# Substitutions in a minibinder against a bacterial tetratricopeptide repeat protein

Target, a bacterial tetratricopeptide repeat protein: MAILIDVDKDEATPKKYGVSAMPTLVIADAKEKALITQVGAPFSTAEEALKWFDDIGTALKDVEKIEAELAKDSKNVDLSLKLADTYAKLSRHADAAKLLDAVLAGLAKDDKRVNDVKLKLADALLKGELDNERGIELCKELTKTFLESKDERAMESVHGVMMGHWQKGEYKEAREALLGCVAAFPKHARVIEYRVFAAYLLFQAGDKAGAIKETKAVIEAGPADHEWVKQAKQLLEELEKEGK

Starting binder: MLSLRDAAELIVKTFEEAEDEEIAEAAEVDKSDSSRYLLLMIKRMLSSFPGKFYRYLRKLKEKNDDDDDRRRRFVSLLADLTLSNGRQVRVRVI

In silico complex, binder last:
Amino acid sequence: MAILIDVDKDEATPKKYGVSAMPTLVIADAKEKALITQVGAPFSTAEEALKWFDDIGTALKDVEKIEAELAKDSKNVDLSLKLADTYAKLSRHADAAKLLDAVLAGLAKDDKRVNDVKLKLADALLKGELDNERGIELCKELTKTFLESKDERAMESVHGVMMGHWQKGEYKEAREALLGCVAAFPKHARVIEYRVFAAYLLFQAGDKAGAIKETKAVIEAGPADHEWVKQAKQLLEELEKEGK
Amino acid sequence: MLSLRDAAELIVKTFEEAEDEEIAEAAEVDKSDSSRYLLLMIKRMLSSFPGKFYRYLRKLKEKNDDDDDRRRRFVSLLADLTLSNGRQVRVRVI
């Protein structure tokens, strides 16, 4: 059954589920206990939504099994990381962060898993909006470390660095962070995406001509059927439209 | 009676309409022809952090003060589904 409700006059339901940003997806059980609260939708088509619901059903079953296994082997790092990933799939970011903090505190400083744990922790802190400053600082630390060691995980952690600068209006710094990683990993799958972001950040910094030039360079480099080359074409149309 | 696919389609549409309204309302602050597209680019840049994007939209609208008599109507959906693990859930778009 599906019912449309005027949310402007229902202040109780957003408050009950702790909704502070809209639109938000809330999945509750038969007793109206929230199982998932997620800002935005991780899908844009019915097919993606159906797959996501299937994945959620699997994750709900998996979390119970992994929690039971971990209860019998509470210091198992790999099992803890698997549970943290399952919590993340369920948008249980506070549970993931708490678990990852405990894991990190127990790891030797030279454990080869330390940086993966930190990366998952940063993701939980930022996506869950639990501690913005700490999440950004972890991303900055990780990006520096990954660049120095030529580790492609820099292309993941730099997204948080870019966001951190962007929210402060530091558009050139956000752009420089992305381009530093692009230069280090020029064949990475996200290169074209980050070059488009960098061009847009140049526009936000007040350099429209530079943004147009950089966007054209992305399009020219191709390949023409790449998703982010198509996005660059759309961006260029908008930038040139502003020429009055 | 809605099929699972029909419910999924309605959920997707409800999210799109709610998001479009939030973006349109924020774009009214600037009244530039390109404001909507610029906000969509910001959304793409922040795709890993949707809370940051929607919070940014809210801040833009708050700077436009309170048009006391103007109200945004926001469609909330309530749908009952059975997940793949057999669990019955209630889905809300708020």
């Amino acid at each position: 059954m599906a019912i449309l409700i005027d949310v402007d006059k229902d202040e109780a339901t957003p408050k009950k589920y702790g909704v502070s940003a809209m639109p938000t997806l809330v999945i509750a059980d038969a007793k109206e206990k929230a199982l998932i609260t997620q800002v935005g939708a991780p899908f844009s088509t019915a097919e993606e939504a159906l797959k996501w619901f299937d994945d959620i059903g699997t994750a709900l079953k998996d979390v119970e099994k992994i929690e039971a296994e971990l209860a019998k082997d509470s210091k198992n790092v790999d099992l803890s990381l698997k549970l943290a990933d399952t919590y993340a799939k369920l948008s249980r970011h506070a549970d993931a962060a708490k678990l990852l903090d405990a894991v990190l505190a127990g790891l030797a400083k030279d454990d080869k898993r330390v940086n993966d744990v930190k990366l998952k922790l940063a993701d939980a802190l930022l996506k869950g909006e639990l501690d913005n400053e700490r999440g950004i600082e972890l991303c900055k630390e990780l990006t520096k470390t990954f660049l120095e060691s030529k580790d492609e995980r820099a292309m993941e952690s730099v997204h948080g660095v870019m966001m951190g600068h962007w929210q402060k209006g530091e558009y050139k710094e956000a752009r420089e962070a992305l381009l530093g990683c692009v230069a280090a990993f020029p064949k990475h799958a996200r290169v074209i995406e980050y070059r488009v972001f960098a061009a847009y950040l140049l526009f936000q910094a007040g350099d429209k001509a530079g943004a147009i030039k950089e966007t054209k360079a992305v399009i020219e480099a191709g390949p023409a059927d790449h998703e982010w080359v198509k996005q660059a074409k759309q961006l260029l149309e908008e930038l040139e439209k502003e020429g009055k | 009676m809605l099929s699972l696919r029909d419910a999924a389609e309605l959920i997707v549409k409800t999210f799109e309409e709610a998001e479009d309204e939030e973006i349109a309302e924020a774009a009214e602050v600037d009244k530039s022809d390109s404001s909507r597209y610029l906000l969509l680019m910001i959304k793409r840049m922040l795709s890993s952090f949707p809370g940051k994007f929607y919070r940014y939209l809210r801040k833009l609208k708050e700077k436009n003060d309170d048009d006391d008599d103007r109200r945004r109507r926001f469609v909330s959906l309530l749908a009952d589904l059975t997940l793949s693990n057999g669990r019955q859930v209630r889905v809300r778009v708020i």

All structures and binding changes described here were computed predictions, not experimental observations.

## E22D, S47V and R72L

Binder E22 grazed target M22 and P23, S47 grazed target H159, and R72 grazed target D8. The predicted effect was neutral, and the starting design remained the current lead. D22 and V47 stayed marginal and L72 found no lasting partner, suggesting that these positions contributed little.

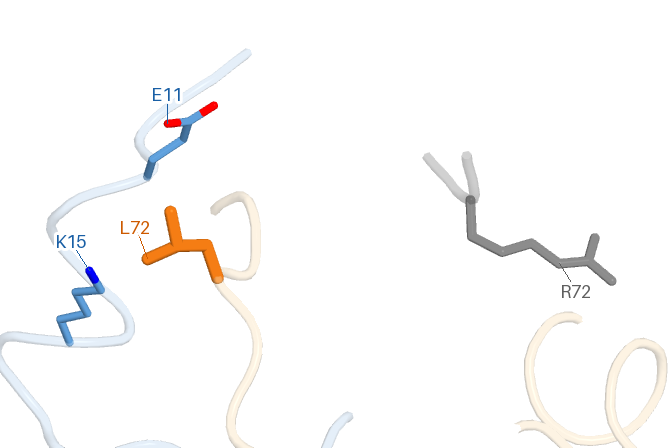
R72L near target E11 and K15, with the old binder overlaid on the new pose (old side chain gray, new orange, target blue). Each close-up shows one of several predicted models, with close polar atoms joined by dashes; the text follows the consensus of the predictions, so the two can differ.

## I11P and Y37F

In binder helix 1, I11 rested against target F43 and F53; Y37, in helix 2, met target E238. The mutant was predicted to be severely damaging and could not be placed reliably. Proline probably disrupted helix 1, although it was not tested alone.

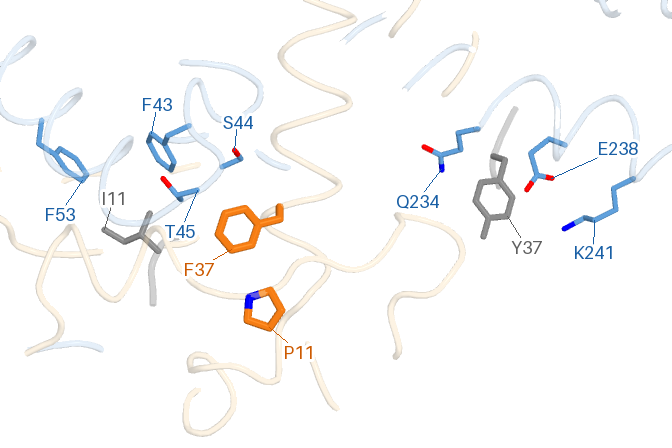
I11P and Y37F overlaid on the earlier pose, near target F43, F53 and E238.

## L78V and V91M

On the binder's strands, L78 made a backbone hydrogen bond with target I3, and V91 touched target F53. These substitutions were predicted to be tolerated but were not kept. M91 additionally reached target L25 and I27, while V78 lost the backbone bond, perhaps cancelling the gain.

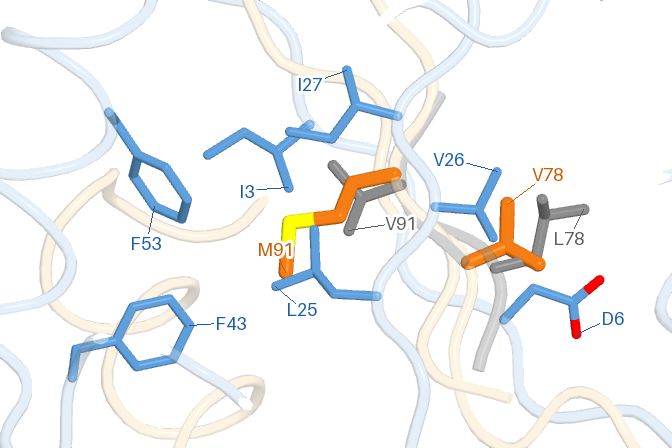
L78V and V91M with target I3, L25, I27 and F53.

## F15L, L38Q and M41F

F15, in helix 1, contacted target P23, T24, L25, G40 and A41. In helix 2, L38 met target Y200 and F203, and M41 met target V196, F197, Y200 and L235. The mutant was predicted to boost binding and became the current lead.

L15 settled against target P23, A41 and F43. Q38 hydrogen-bonded to target Y200, as the leucine's backbone had, and F41 kept the same hydrophobic partners. A better fit at binder position 15 or 38 was plausible, but no substitution was isolated.

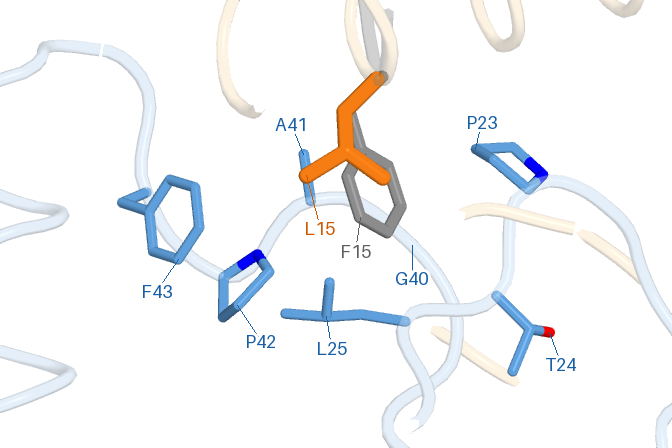
F15L with target P23, L25, A41 and F43.

## L4F, E19H and G51P

In helix 1, L4 touched target L50 and E19 touched target P23; G51, in helix 3, brushed target V39 and E129. The predicted effect was strongly negative. F4 added target F53, H19 kept its partner, and binder R87 lost a salt bridge with target E64. These modest changes did not explain so large a setback.

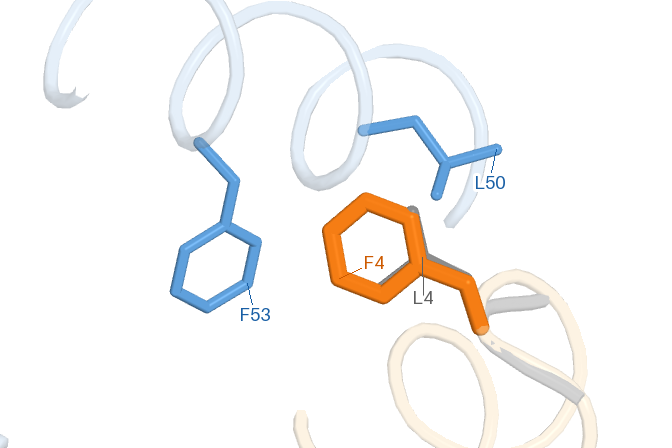
L4F with target L50 and F53.

## E16M and L81H

E16, in helix 1, skimmed target S44, while L81, in strand 1, lay against target F53. The pair was expected to hurt binding. M16 made fuller contact and H81 kept its partner, but polar histidine may have suited that aromatic surface less well than leucine.

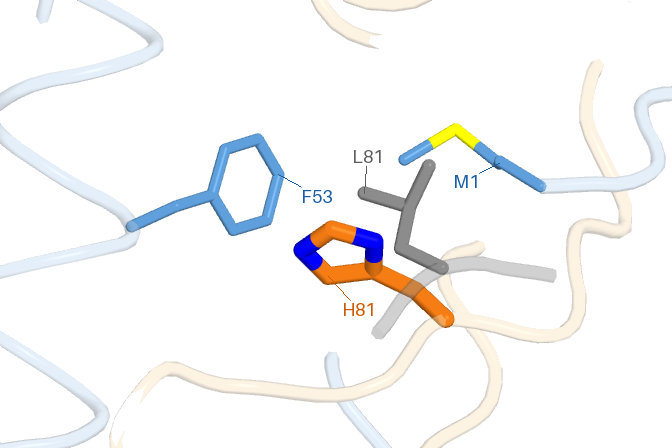
L81H with target M1 and F53.

## E19Y, L83M and N85L

Binder E19 touched target P23, L83 covered target F53, I56 and G57, and loop residue N85 hydrogen-bonded to the target G57 backbone. Binding was predicted to diminish sharply. Y19 and M83 retained their partners, whereas L85 moved to target L60 and K61. Losing the hydrogen bond, which leucine's side chain cannot make, may have contributed.

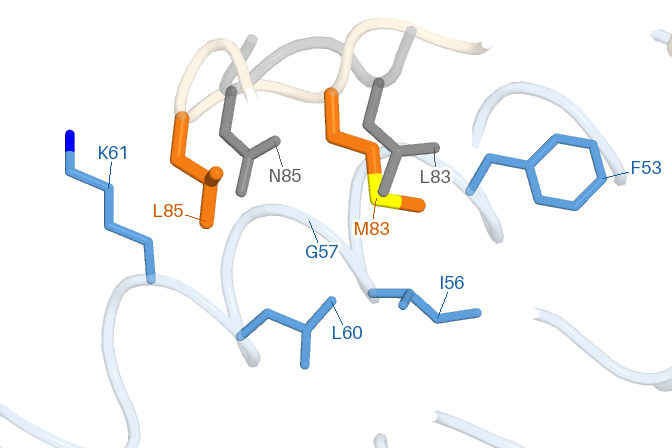
L83M and N85L with target F53, G57, L60 and K61.

## E19Y, Q38A and V91I

Binder E19 lay against target P23, Q38 against target Y200 and F203, and V91 against target F53. This mutant had a negative predicted effect. Y19 and I91 broadened their contacts, but A38 gave up the hydrogen bond to target Y200 and most of its packing, possibly outweighing those gains.

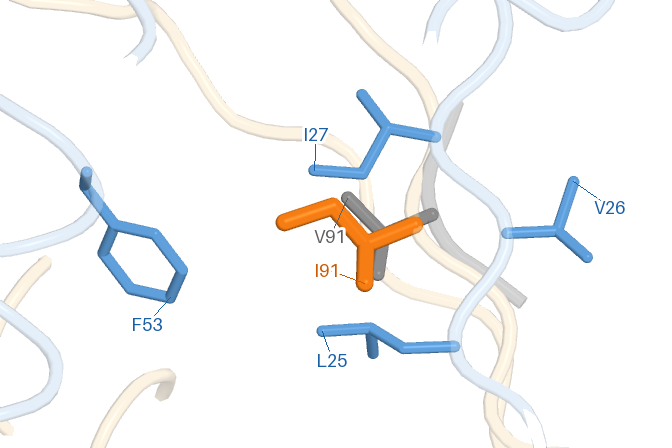
V91I with target L25, I27 and F53.

## A8E, S84H and R92T

A8, in helix 1, faced target A46 and L50, and loop residue S84 hydrogen-bonded to target D54. R92, in strand 2, paired with the backbone of target V26, touched target T13 and Y17, and formed a salt bridge with target E32. The combination was expected to hurt badly, and no dependable complex emerged. Glutamate crowded into alanine's nonpolar site was one possible cause.

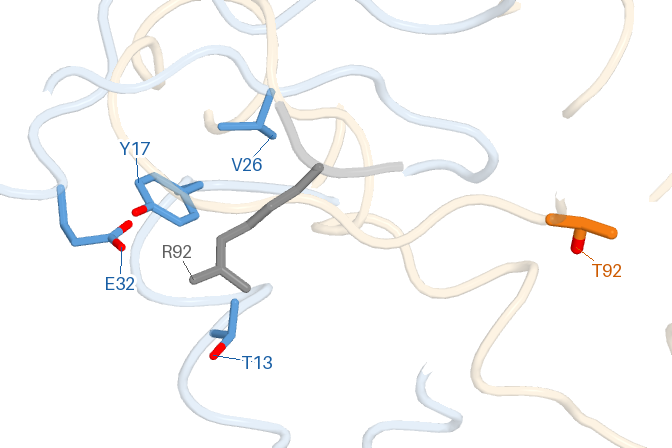
R92T overlaid on the earlier pose, with target T13, Y17, V26 and E32.

## L15P, Y37F and G51K

Binder L15 contacted target P23, A41 and F43; Y37 met target Q234, L235 and E238; G51 brushed target V39 and E129. The substitutions were predicted to be highly damaging, leaving the binder's placement uncertain. Proline in helix 1 was again the likeliest cause, though Y37F accompanied it both times.

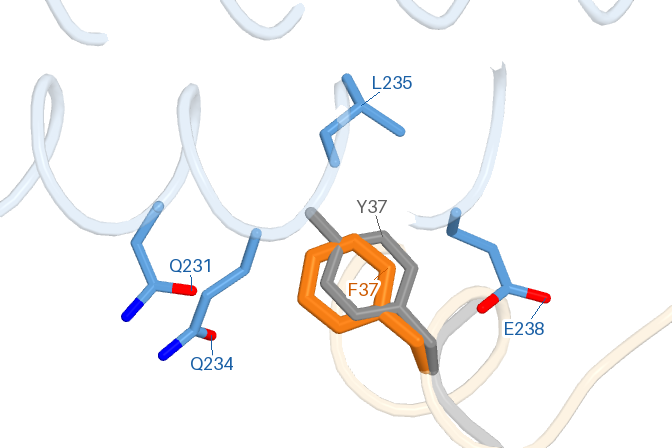
Y37F with target Q234, L235 and E238.

## R5M, A8G and Y54I

Binder R5 formed a salt bridge with target E47, A8 faced target A46 and L50, and Y54, in helix 3, covered target P23, V39 and G40. A strongly negative effect was predicted, with no trustworthy structure to inspect. Glycine may have loosened helix 1, or isoleucine may have lacked tyrosine's reach.

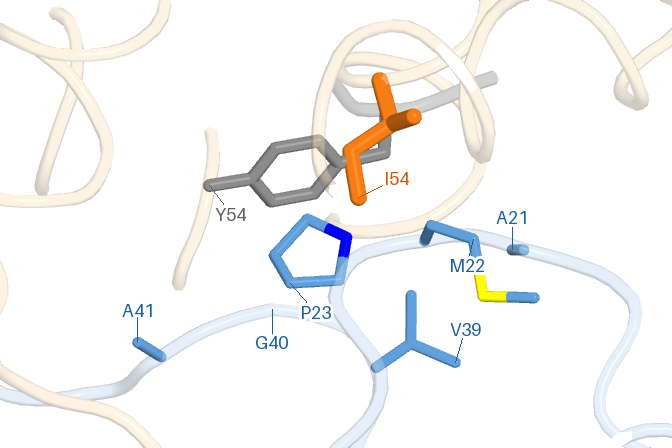
Y54I with target P23, V39 and G40.

## F41M, S76D and L78A

Binder F41 occupied the patch around target F197, while S76 and L78 lightly touched the target's N-terminal segment. The predicted effect was neutral, so the current lead stood. M41 kept most of the patch, and A78 made a backbone hydrogen bond with target I5. An aromatic ring therefore seemed optional at binder position 41.

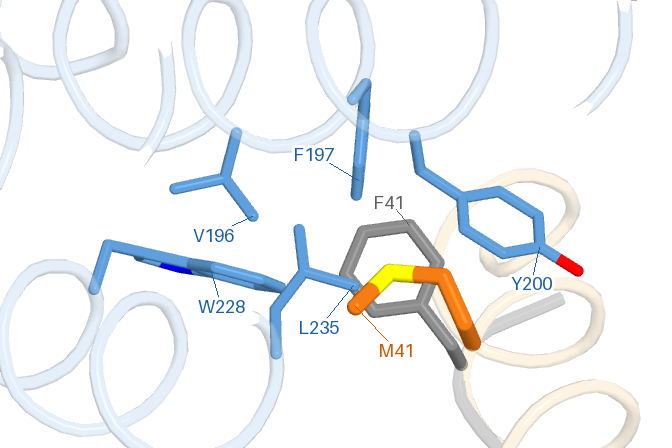
F41M with target V196, F197, Y200 and L235.

## Y37A and V75P

Binder Y37 lay along target Q234, L235 and E238, hydrogen-bonding to the L235 backbone; loop residue V75 touched target T13. The pair was predicted to be tolerated, without displacing the current lead. A37 retained only target E238, and P75 added target D8. The tyrosine appeared dispensable, though new contacts elsewhere may have compensated.

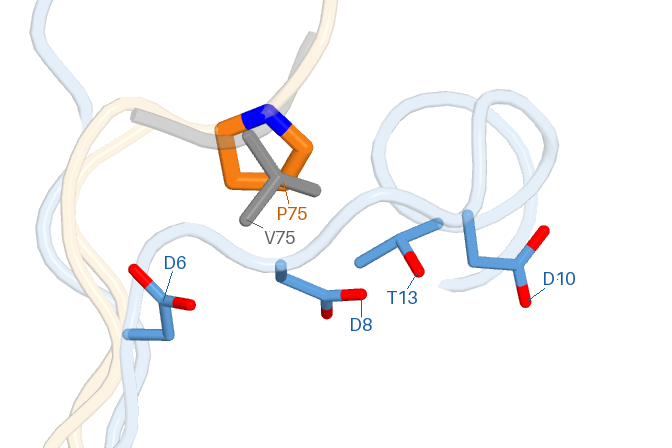
V75P with target D8 and T13.

## K52R, L77F and L83R

K52, in helix 3, hydrogen-bonded to target N132 and touched target M163. In strand 1, L77 skimmed the target's N-terminus, and L83 covered target F53, I56 and G57. The mutant was predicted to diminish binding. R52 added a bond to the target L126 backbone, but F77 and R83 had no stable partners, and binder N85 lost target G57. Arginine probably suited leucine's hydrophobic site poorly.

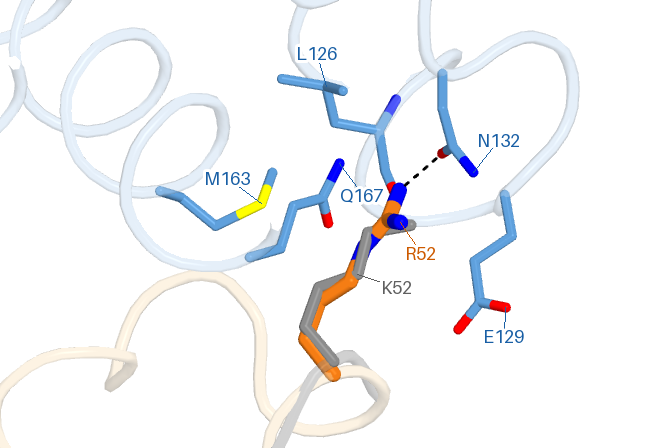
K52R with target L126, N132 and M163.

## S84P and R92I

Binder S84 hydrogen-bonded to target D54, and R92 engaged target T13, Y17, V26 and E32. Predicted to be advantageous, this mutant became the current lead.

P84 rested on target F53 and D54. I92 lost the salt bridge but preserved the backbone pairing and lay against target Y17 and V26. Proline may have stiffened the loop, and β-branched isoleucine generally suits strands, but their contributions could not be separated.

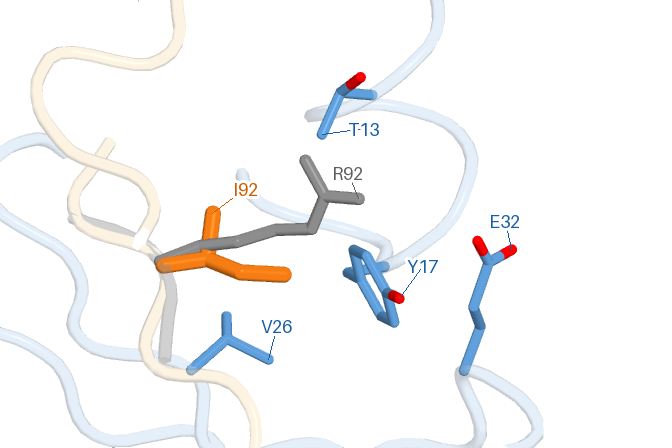
R92I with target T13, Y17, V26 and E32.

## S48G, F49N and K52Q

Binder loop residue S48 hydrogen-bonded to target H159, F49 covered target L126, H159, G160 and M163, and K52 bonded to target N132. Binding was predicted to stay about level, and the substitutions were not kept. G48 lost its bond and N49 retained only target M163, while Q52 added a hydrogen bond to target Q167, possibly offsetting the losses.

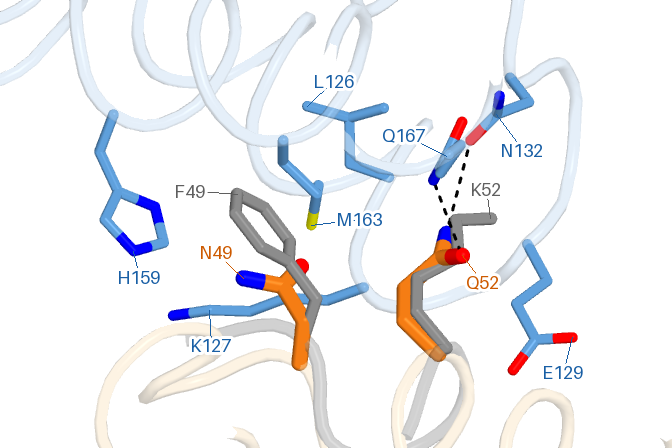
F49N and K52Q with target N132, H159, M163 and Q167.

## F41N, L46R and N85M

In helix 2, F41 contacted target V196, F197, Y200 and L235, and L46 met target M163 and W166. Binder N85 bonded to the target G57 backbone. The mutant was expected to hurt binding. N41 and R46 left their patches, and M85 lost the hydrogen bond. Polar side chains likely matched these hydrophobic surfaces poorly.

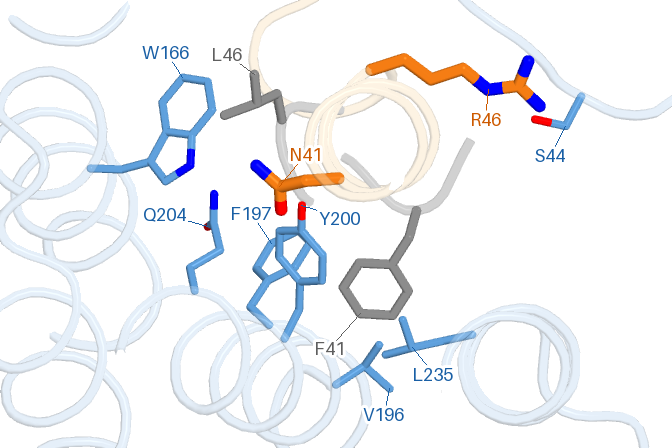
F41N and L46R with target S44, W166, F197 and Y200.

## The final design

The best design carried F15L, L38Q, M41F, S84P and R92I. It was predicted to bind better than the starting binder, with a confidently modelled interface.

Final binder: MLSLRDAAELIVKTLEEAEDEEIAEAAEVDKSDSSRYQLLFIKRMLSSFPGKFYRYLRKLKEKNDDDDDRRRRFVSLLADLTLPNGRQVRVIVI

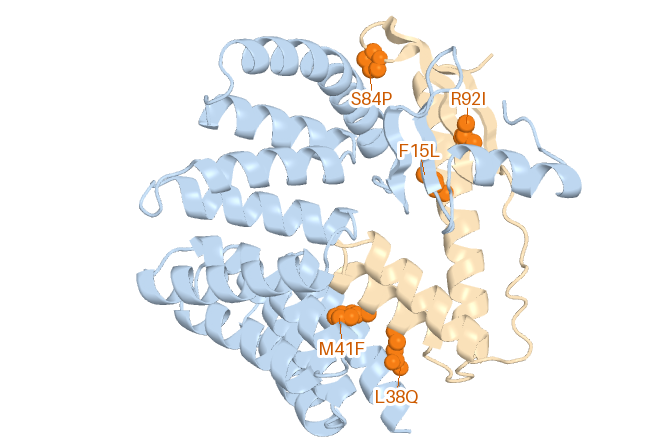
The final complex, with the target pale blue, the binder pale orange and the substituted side chains as orange spheres.

## What the predictions favored

The predictions favored hydrophobic contact in three regions, although every mutant combined substitutions, so single-position preferences remained inferences. Binder helix 1 used small A8 and aliphatic L4, I11 and L15 against the surface around target F43, L50 and F53. Helix 2 covered target M163, W166, F197 and Y200 with M45, L46 and either phenylalanine or methionine at position 41, supported by a hydrogen bond from Q38. The binder's strands and connecting loop placed L81, L83 and P84 on target F53, N85 on the target G57 backbone, and I92 against target Y17 and V26.

Binder positions 22, 37, 47–49, 72, 75, 76 and 78 appeared permissive. The predictions argued against proline in the helices, replacing A8 or E19, polar side chains at positions 41, 46, 81 and 83, and removing the hydrogen bonds of Q38 or N85.